The target is bovine nuclear factor of activated T-cells, cytoplasmic 1 (NFATC1).

Target sequence: PSLPALDWQLPSHSGPYELRIEVQPKSHHRAHYETEGSRGAVKASAGGHPSVQLHGYVESEPLTLQLFIGTADDRLLRPHAFYQVHRITGKTVSTASHEAVVCSTKVLEIPLLPENNMRATIDCAGILKLRNSDIELRKGETDIGRKNTRVRLVFRVHIPQPNGRTLSLQVASNPIECSQRSA

Starting antibody Fv, numbered sequentially along each chain: VH: QVQLQESGPGLVKPSETLSLTCTVSGGSISSYYVHWVRQAPGKGLEWLGYIYYSGSTDYNTPFTSRLTISVDTSKNQFSLKLSSVTAADTAVYYCARGYRYDWSGYFDYWGQGTLVTVSS VL: EIVLTQSPDFQSVTPKEKVTITCRASQSIGSSIHWYQQKPDQSPKLLIKYASQSFSGIPSRFSGSGSGTDFTLTINSLEAEDAATYYCHQSSSLPYTFGQGTKLEIK

All structures and outcomes here are computed predictions, and none has been confirmed by experiment.

## Trial 1

The starting antibody has no reliable placement on the target. What does VH Tyr50Val/Tyr53Trp do in CDR-H2?

Result: The modelled interaction stays just as weak. Removing one ring and enlarging another yields no defined interface, and the pair is dropped.

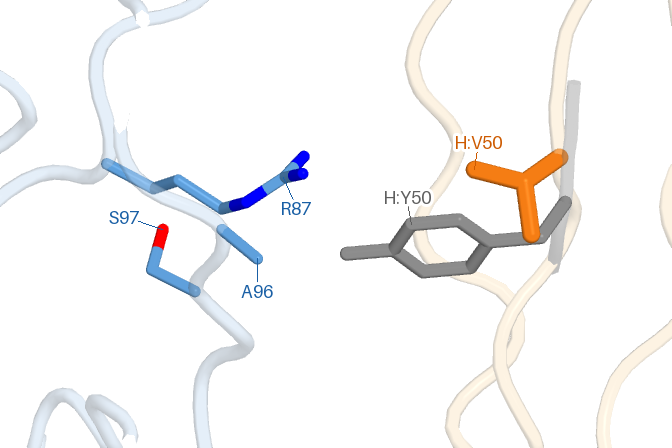
VH Tyr50Val near target Arg87, Ala96 and Ser97, with the old side chain gray, the new one orange and target residues blue. Each close-up shows one of several predicted models, with close polar atoms joined by dashes; the text goes by what most predictions agree on, which may be fewer bonds.

## Trial 2

What if VH Tyr50Val is paired with VL Ser91His in CDR-L3?

Result: The modelled interaction is equally weak and the placement still uncertain. This variant nevertheless becomes the parent sequence, on which further mutations are made.

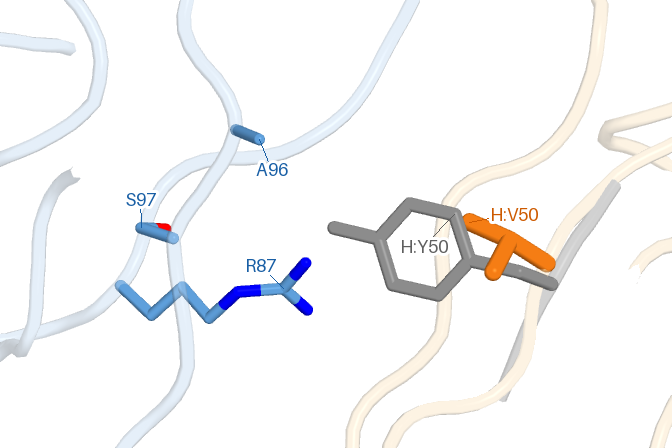
VH Tyr50Val beside target Arg87, Ala96 and Ser97.

## Trial 3

What happens when VH Tyr101Ser removes a ring from CDR-H3 and VL His91Ser restores the original serine?

Result: Little changes in the modelled interaction. No dependable pose emerges, and the parent sequence stands.

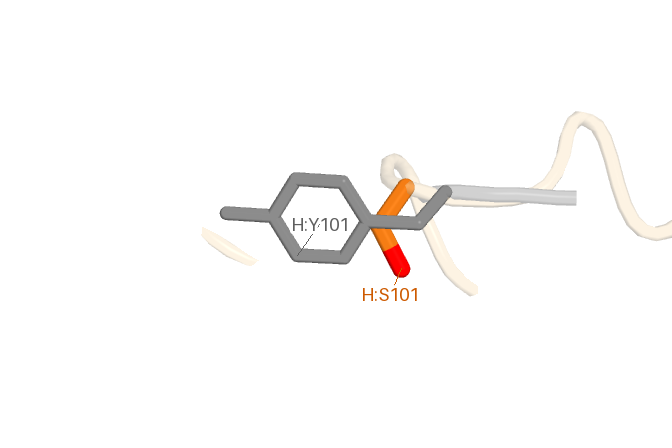
VH Tyr101Ser, with no target residue close enough to draw.

## Trial 4

Does branched threonine behave differently, in VH Tyr101Thr with VL His91Ser?

Result: The modelled interaction remains as weak as before, with no settled pose, and neither mutation is kept.

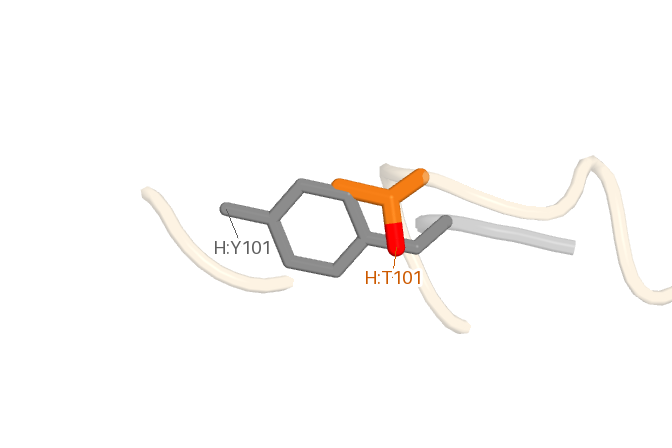
VH Tyr101Thr, with no target residue near enough to show.

## Trial 5

How about adding a methyl group in CDR-H3 through VH Ser104Thr, again with VL His91Ser?

Result: This leaves the modelled interaction equally weak and its contacts undefined. The pair is dropped.

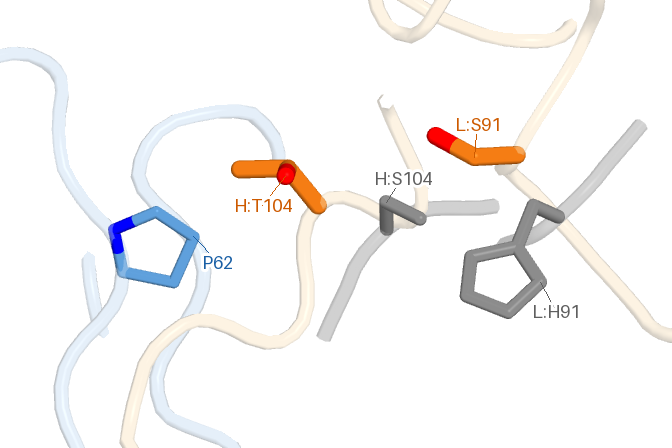
VH Ser104Thr and VL His91Ser with target Pro62.

## Trial 6

What follows when VL Gly30Tyr/His91Ser puts a ring in CDR-L1 and takes one from CDR-L3?

Result: The modelled interaction is no different, and the placement remains unresolved. The parent sequence stays.

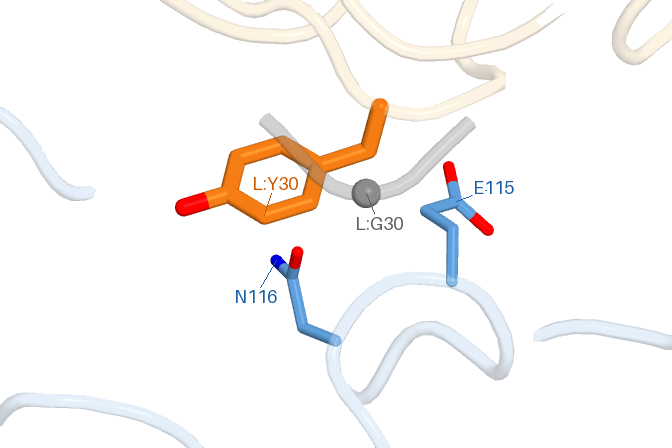
VL Gly30Tyr near target Glu115 and Asn116.

## Trial 7

What does VH Tyr101Ser do alone, with VL His91 left in place?

Result: The modelled interaction gets much stronger, and this becomes the parent sequence. In the now defined pose, VH Ser101 only grazes target Pro62, while VL His91 hydrogen-bonds to target Glu115. The serine probably helps by removing obstructive bulk. It made little difference alongside VL Ser91 in trial 3, so the gain appears to need the histidine too.

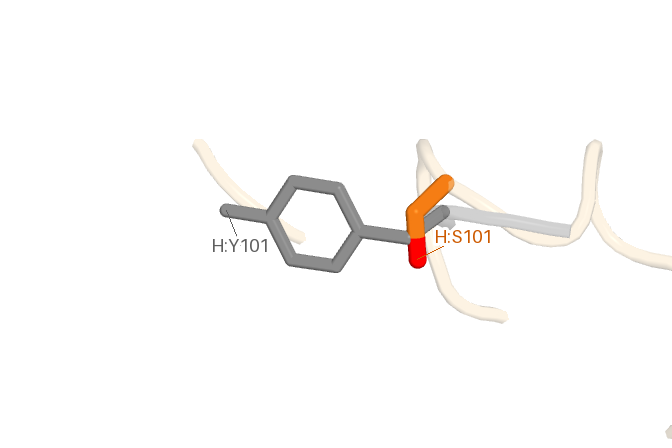
VH Tyr101Ser, with no target residue within drawing range.

## Trial 8

VH Ser101 and Asp102 both brush target Pro62, and VL His91 bonds to target Glu115. What comes of VH Ser101Tyr/Asp102Gly with VL His91Ser?

Result: A much weaker modelled interaction follows, and the set is rejected. The pose is lost, which the two reversions could explain without any effect from VH Gly102.

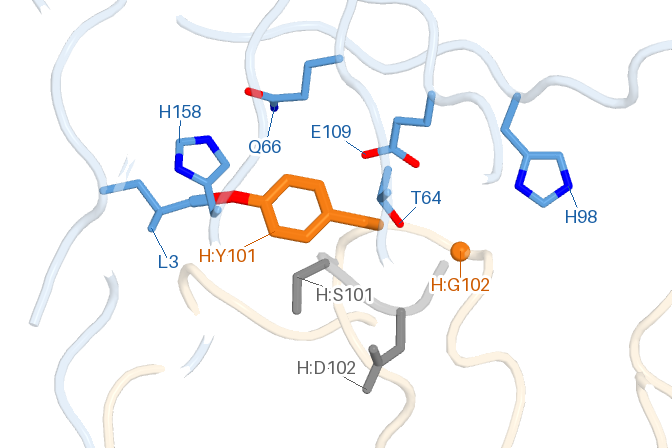
VH Ser101Tyr/Asp102Gly, with the parent overlaid on the new pose, near target Thr64, His98 and Glu109.

## Trial 9

VH Ser104 makes no consistent target contact. What does a long, positive side chain do here, in VH Ser104Arg?

Result: The modelled interaction gets weaker, so the parent sequence stands. VH Arg104 forms a salt bridge with target Glu61, and VH Asp102 settles against target Pro62. These added contacts do not explain the loss.

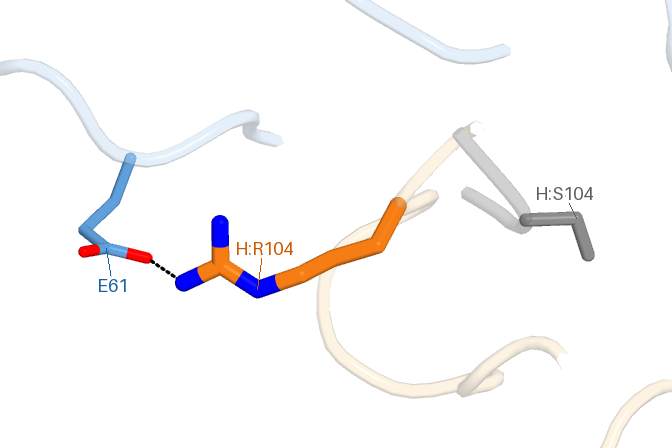
VH Ser104Arg near target Glu61, with the parent overlaid on the new pose.

## Trial 10

VL Ser32 in CDR-L1 and VL His91 both hydrogen-bond to target Glu115, while VH Ser101 skims target Pro62. How does VH Ser101Tyr with VL Ser32Arg/His91Ser fare?

Result: The modelled interaction weakens greatly, and the set is discarded. No reliable pose remains. Arginine could in principle pair with the glutamate, but it does not rescue the two reversions.

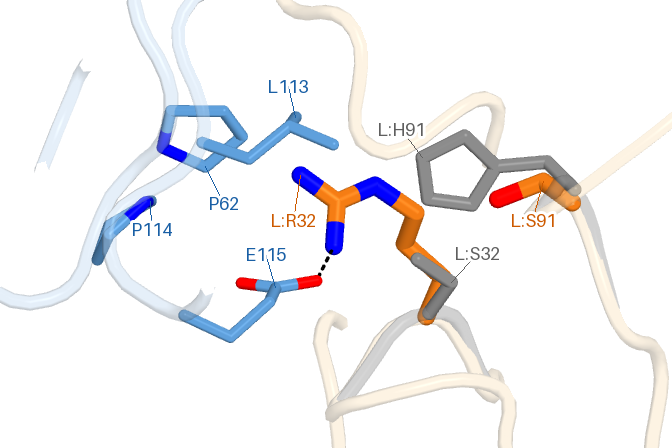
VL Ser32Arg/His91Ser, with the parent overlaid on the new pose, near target Pro62, Leu113 and Glu115.

## Trial 11

VL Tyr96 in CDR-L3 lightly touches target Ala96. What about VH Ser101Tyr with VL His91Ser/Tyr96Arg?

Result: The modelled interaction is far weaker, and nothing is kept. The placement is again uncertain, and the same two reversions obscure any effect of the arginine.

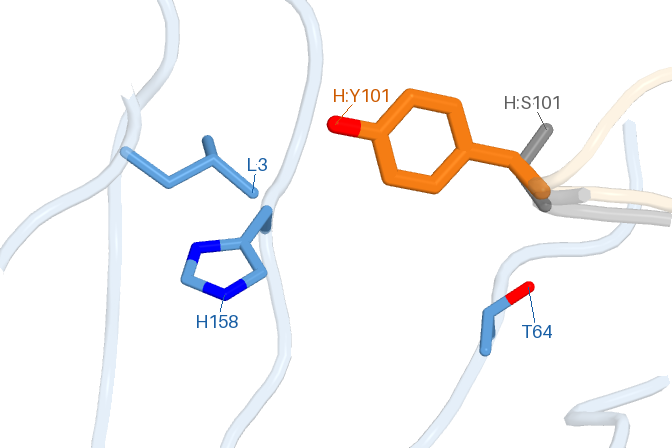
VH Ser101Tyr, with the parent overlaid on the new pose, near target Leu3, Thr64 and His158.

## Trial 12

VH Ser104 and Gly105 lack lasting contacts, whereas VL His91 bonds to target Glu115. What does VH Ser104Arg/Gly105Ala with VL His91Tyr do?

Result: The modelled interaction becomes much stronger, and all three enter the parent sequence. VH Arg104 forms a salt bridge with target Glu115, hydrogen-bonds to the backbone of target Ser60 and rests on target Pro62. VL Tyr91 keeps a hydrogen bond to target Glu115 and lies against both it and target Leu113. VH Ala105 makes no consistent contact.

The arginine has a different partner than in trial 9, perhaps because alanine restricts the loop or tyrosine helps position the glutamate. No single mutation can take the credit.

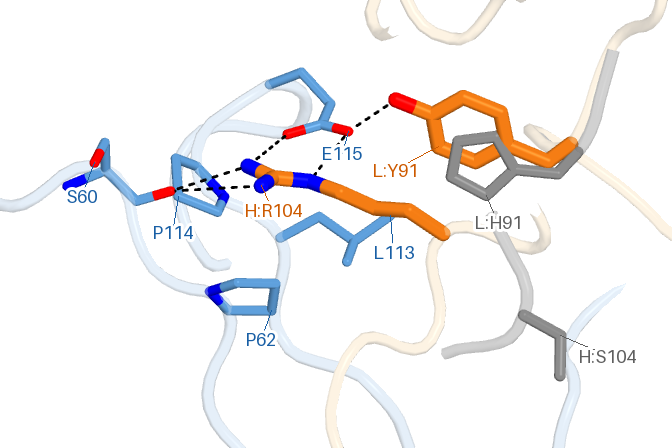
VH Ser104Arg and VL His91Tyr, with the parent overlaid on the new pose, near target Ser60, Pro62, Leu113 and Glu115.

## Trial 13

VH Arg104 spans target Ser60, Pro62 and Glu115, while VH Ser101 and Ala105 touch little or nothing. What if VH Ser101Tyr/Arg104Ser/Ala105Gly restores the original CDR-H3?

Result: The modelled interaction gets much weaker, and the reversion is rejected. With the pose lost, VL Tyr91 appears insufficient without the remodelled loop.

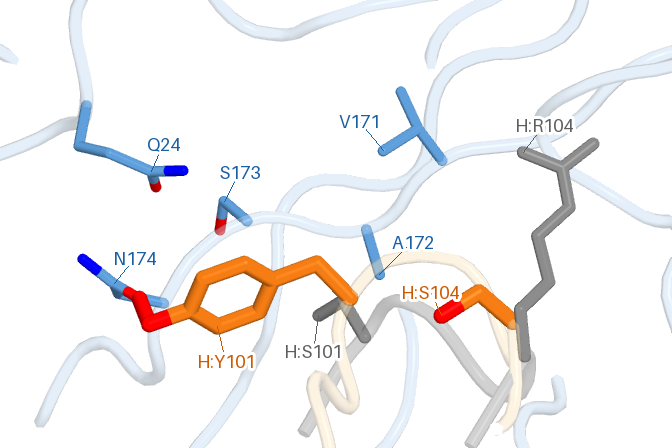
VH Ser101Tyr/Arg104Ser, with the parent overlaid on the new pose, near target Gln24 and Val171 to Asn174.

## Trial 14

VH Ser56 in CDR-H2 lies against target His98 and hydrogen-bonds to the backbone of target Glu99. VL Ser92 and Tyr96 in CDR-L3 graze target Ser94 and Ala96, respectively. What does VH Ser56Asp with VL Ser92Tyr/Tyr96Trp change?

Result: The modelled interaction stays about the same, and the parent sequence is retained. VH Asp56 keeps the serine's contacts and reaches target Arg87, but brings its negative charge near target Glu99. VL Tyr92 meets target Asn116, VL Ser93 meets target Ser94, and VL Trp96 only brushes target Ala96. Gains and costs may cancel.

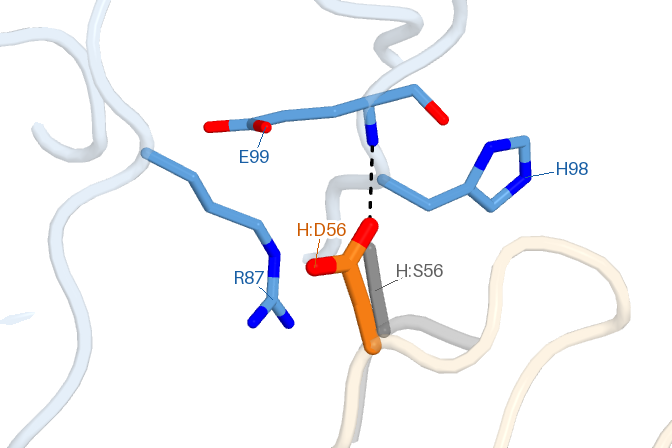
VH Ser56Asp with target Arg87, His98 and Glu99.

## Trial 15

VL Ser32 now only skims target Glu115 and Asn116, and VL Ser92 and Tyr96 keep their light contacts. How does VL Ser32Asn/Ser92Tyr/Tyr96Trp fare?

Result: The modelled interaction weakens, and the set is dropped. VL Asn32 hydrogen-bonds to target Asn116, and VH Arg104 and VL Ser93 gain packing, though both new rings make only glancing contact. The contacts offer no clear reason for the decline.

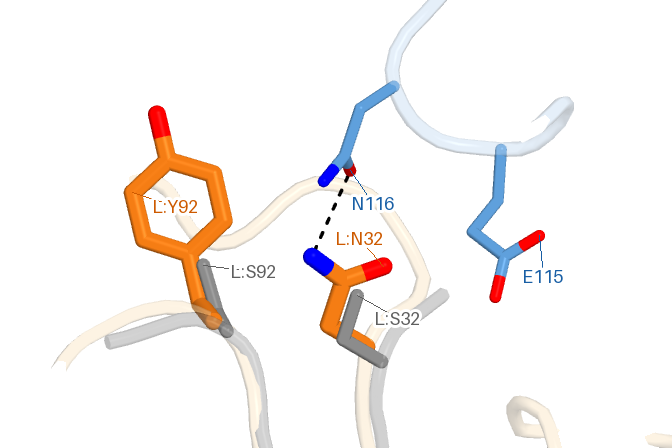
VL Ser32Asn/Ser92Tyr near target Glu115 and Asn116.

## Trial 16

With VH Ser56 against target His98 and Glu99, and VL Ser92 grazing target Ser94, what do VH Ser56Asp and VL Ser92Tyr do as a pair?

Result: The modelled interaction gets slightly stronger, and both join the parent sequence. As in trial 14, new packing reaches target Arg87, Asn116 and Ser94, perhaps outweighing repulsion from target Glu99. The two contributions cannot be separated, but the comparison suggests that VL Tyr96Trp carries a small cost.

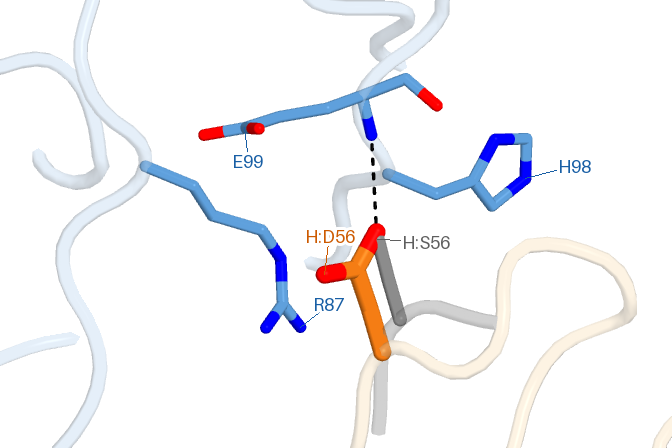
VH Ser56Asp beside target Arg87, His98 and Glu99.

## Trial 17

VH Asp58 in CDR-H2 forms a salt bridge with target Arg87. What happens when VH Asp58Glu lengthens it by one carbon?

Result: The modelled interaction gets weaker, so aspartate stays. VH Glu58 keeps the bridge and hydrogen-bonds to the backbone of target Ser97, while VH Asp56 trades its repulsion from target Glu99 for a bridge to target Arg87. However, VH Tyr53 loses its packing against target His98 and its hydrogen bond to target Glu109. The longer side chain may shift the loop at the expense of these contacts.

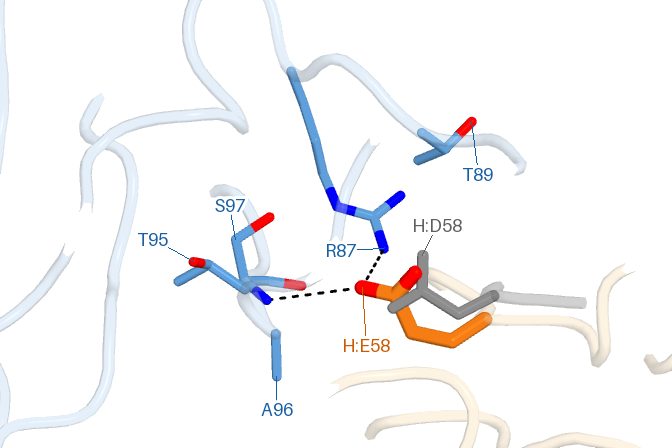
VH Asp58Glu near target Arg87, Thr89 and Ser97.

## Trial 18

VH Arg104 bonds to target Ser60 and Glu115 and leans on target Pro62. What does the nonpolar replacement VH Arg104Leu do?

Result: The modelled interaction becomes far weaker, and arginine is retained. This mutation alone removes the reliable pose, probably because leucine can supply neither the salt bridge nor the hydrogen bond. Serine permitted a pose in an earlier parent sequence, so leucine's branched bulk may also fit poorly.

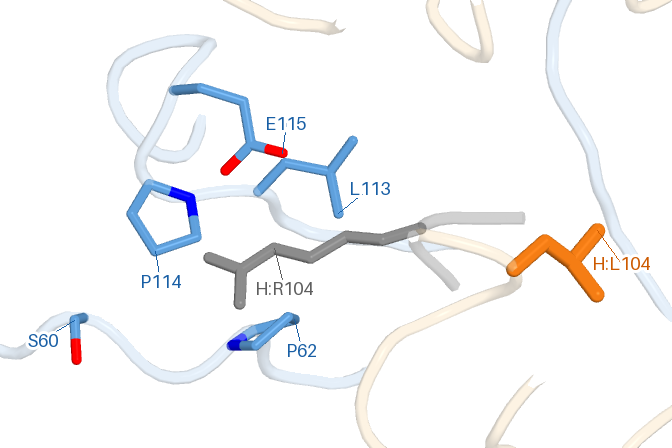
VH Arg104Leu with target Ser60, Pro62 and Glu115.

## Trial 19

VL Ser32 brushes target Glu115 and Asn116, VL Tyr96 brushes target Ala96, and VL Gln53 in CDR-L2 has no regular partner. What comes of VL Ser32Asn/Gln53Lys/Tyr96Trp?

Result: The modelled interaction is much weaker, and the parent sequence stands. No dependable pose remains to explain why. Two of these mutations also appear in trial 15, but the blame cannot be assigned to any one.

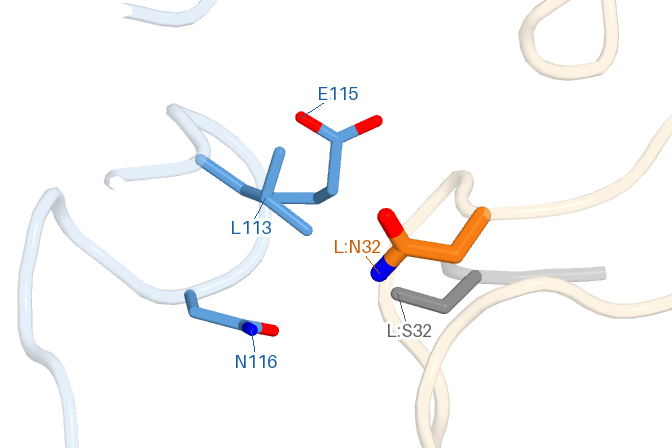
VL Ser32Asn near target Leu113, Glu115 and Asn116.

## What the predictions favor

The best design comes from trial 16 and carries VH Tyr50Val/Ser56Asp/Tyr101Ser/Ser104Arg/Gly105Ala and VL Ser91Tyr/Ser92Tyr. Its modelled interaction is far stronger than the starting antibody's, with a confidently predicted interface.

Final sequence: VH: QVQLQESGPGLVKPSETLSLTCTVSGGSISSYYVHWVRQAPGKGLEWLGVIYYSGDTDYNTPFTSRLTISVDTSKNQFSLKLSSVTAADTAVYYCARGYRSDWRAYFDYWGQGTLVTVSS VL: EIVLTQSPDFQSVTPKEKVTITCRASQSIGSSIHWYQQKPDQSPKLLIKYASQSFSGIPSRFSGSGSGTDFTLTINSLEAEDAATYYCHQYYSLPYTFGQGTKLEIK

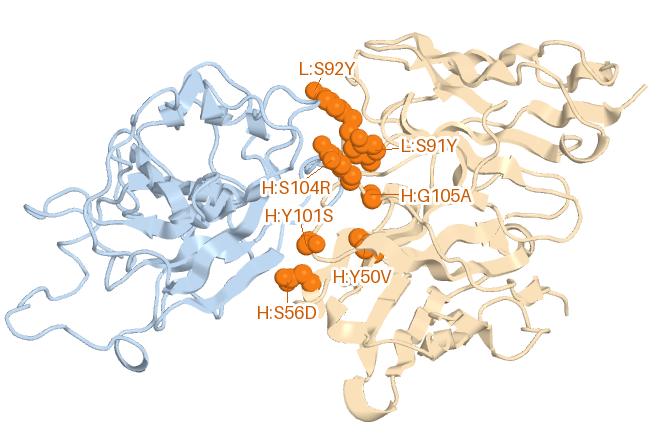
The final complex, with the target pale blue, the binder pale orange and side chains that differ from the start as orange spheres.

Around target Glu115, the predictions favor arginine at VH 104 for a salt bridge and tyrosine at VL 91 for packing and a hydrogen bond, accompanied by small residues at VH 101 and 105. Nearby, VL Tyr92 rests on target Asn116. VL Ser93 and Leu94 lie against target Ser94, with the leucine adding a backbone hydrogen bond there and reaching target Ala96.

Around target His98, the favored design keeps the aromatic side chains of VH Tyr33, Tyr52, Tyr53 and Trp103. The tryptophan covers target Ala96 to His98 and Glu109 to Pro111, and hydrogen-bonds to target Thr64. Target Arg87 is met by short acidic side chains at VH 56 and 58 and by the backbone of VH Thr57, while framework VH Thr61 rests on target Lys91.

The predictions disfavor tyrosine at VH 101, serine at VL 91, leucine at VH 104 and glutamate at VH 58. Less certainly, they also disfavor tryptophan at VL 96 and asparagine at VL 32. Above all, they favor choosing CDR-H3 and CDR-L3 residues together, since the same side chain can fare very differently when its neighbours change.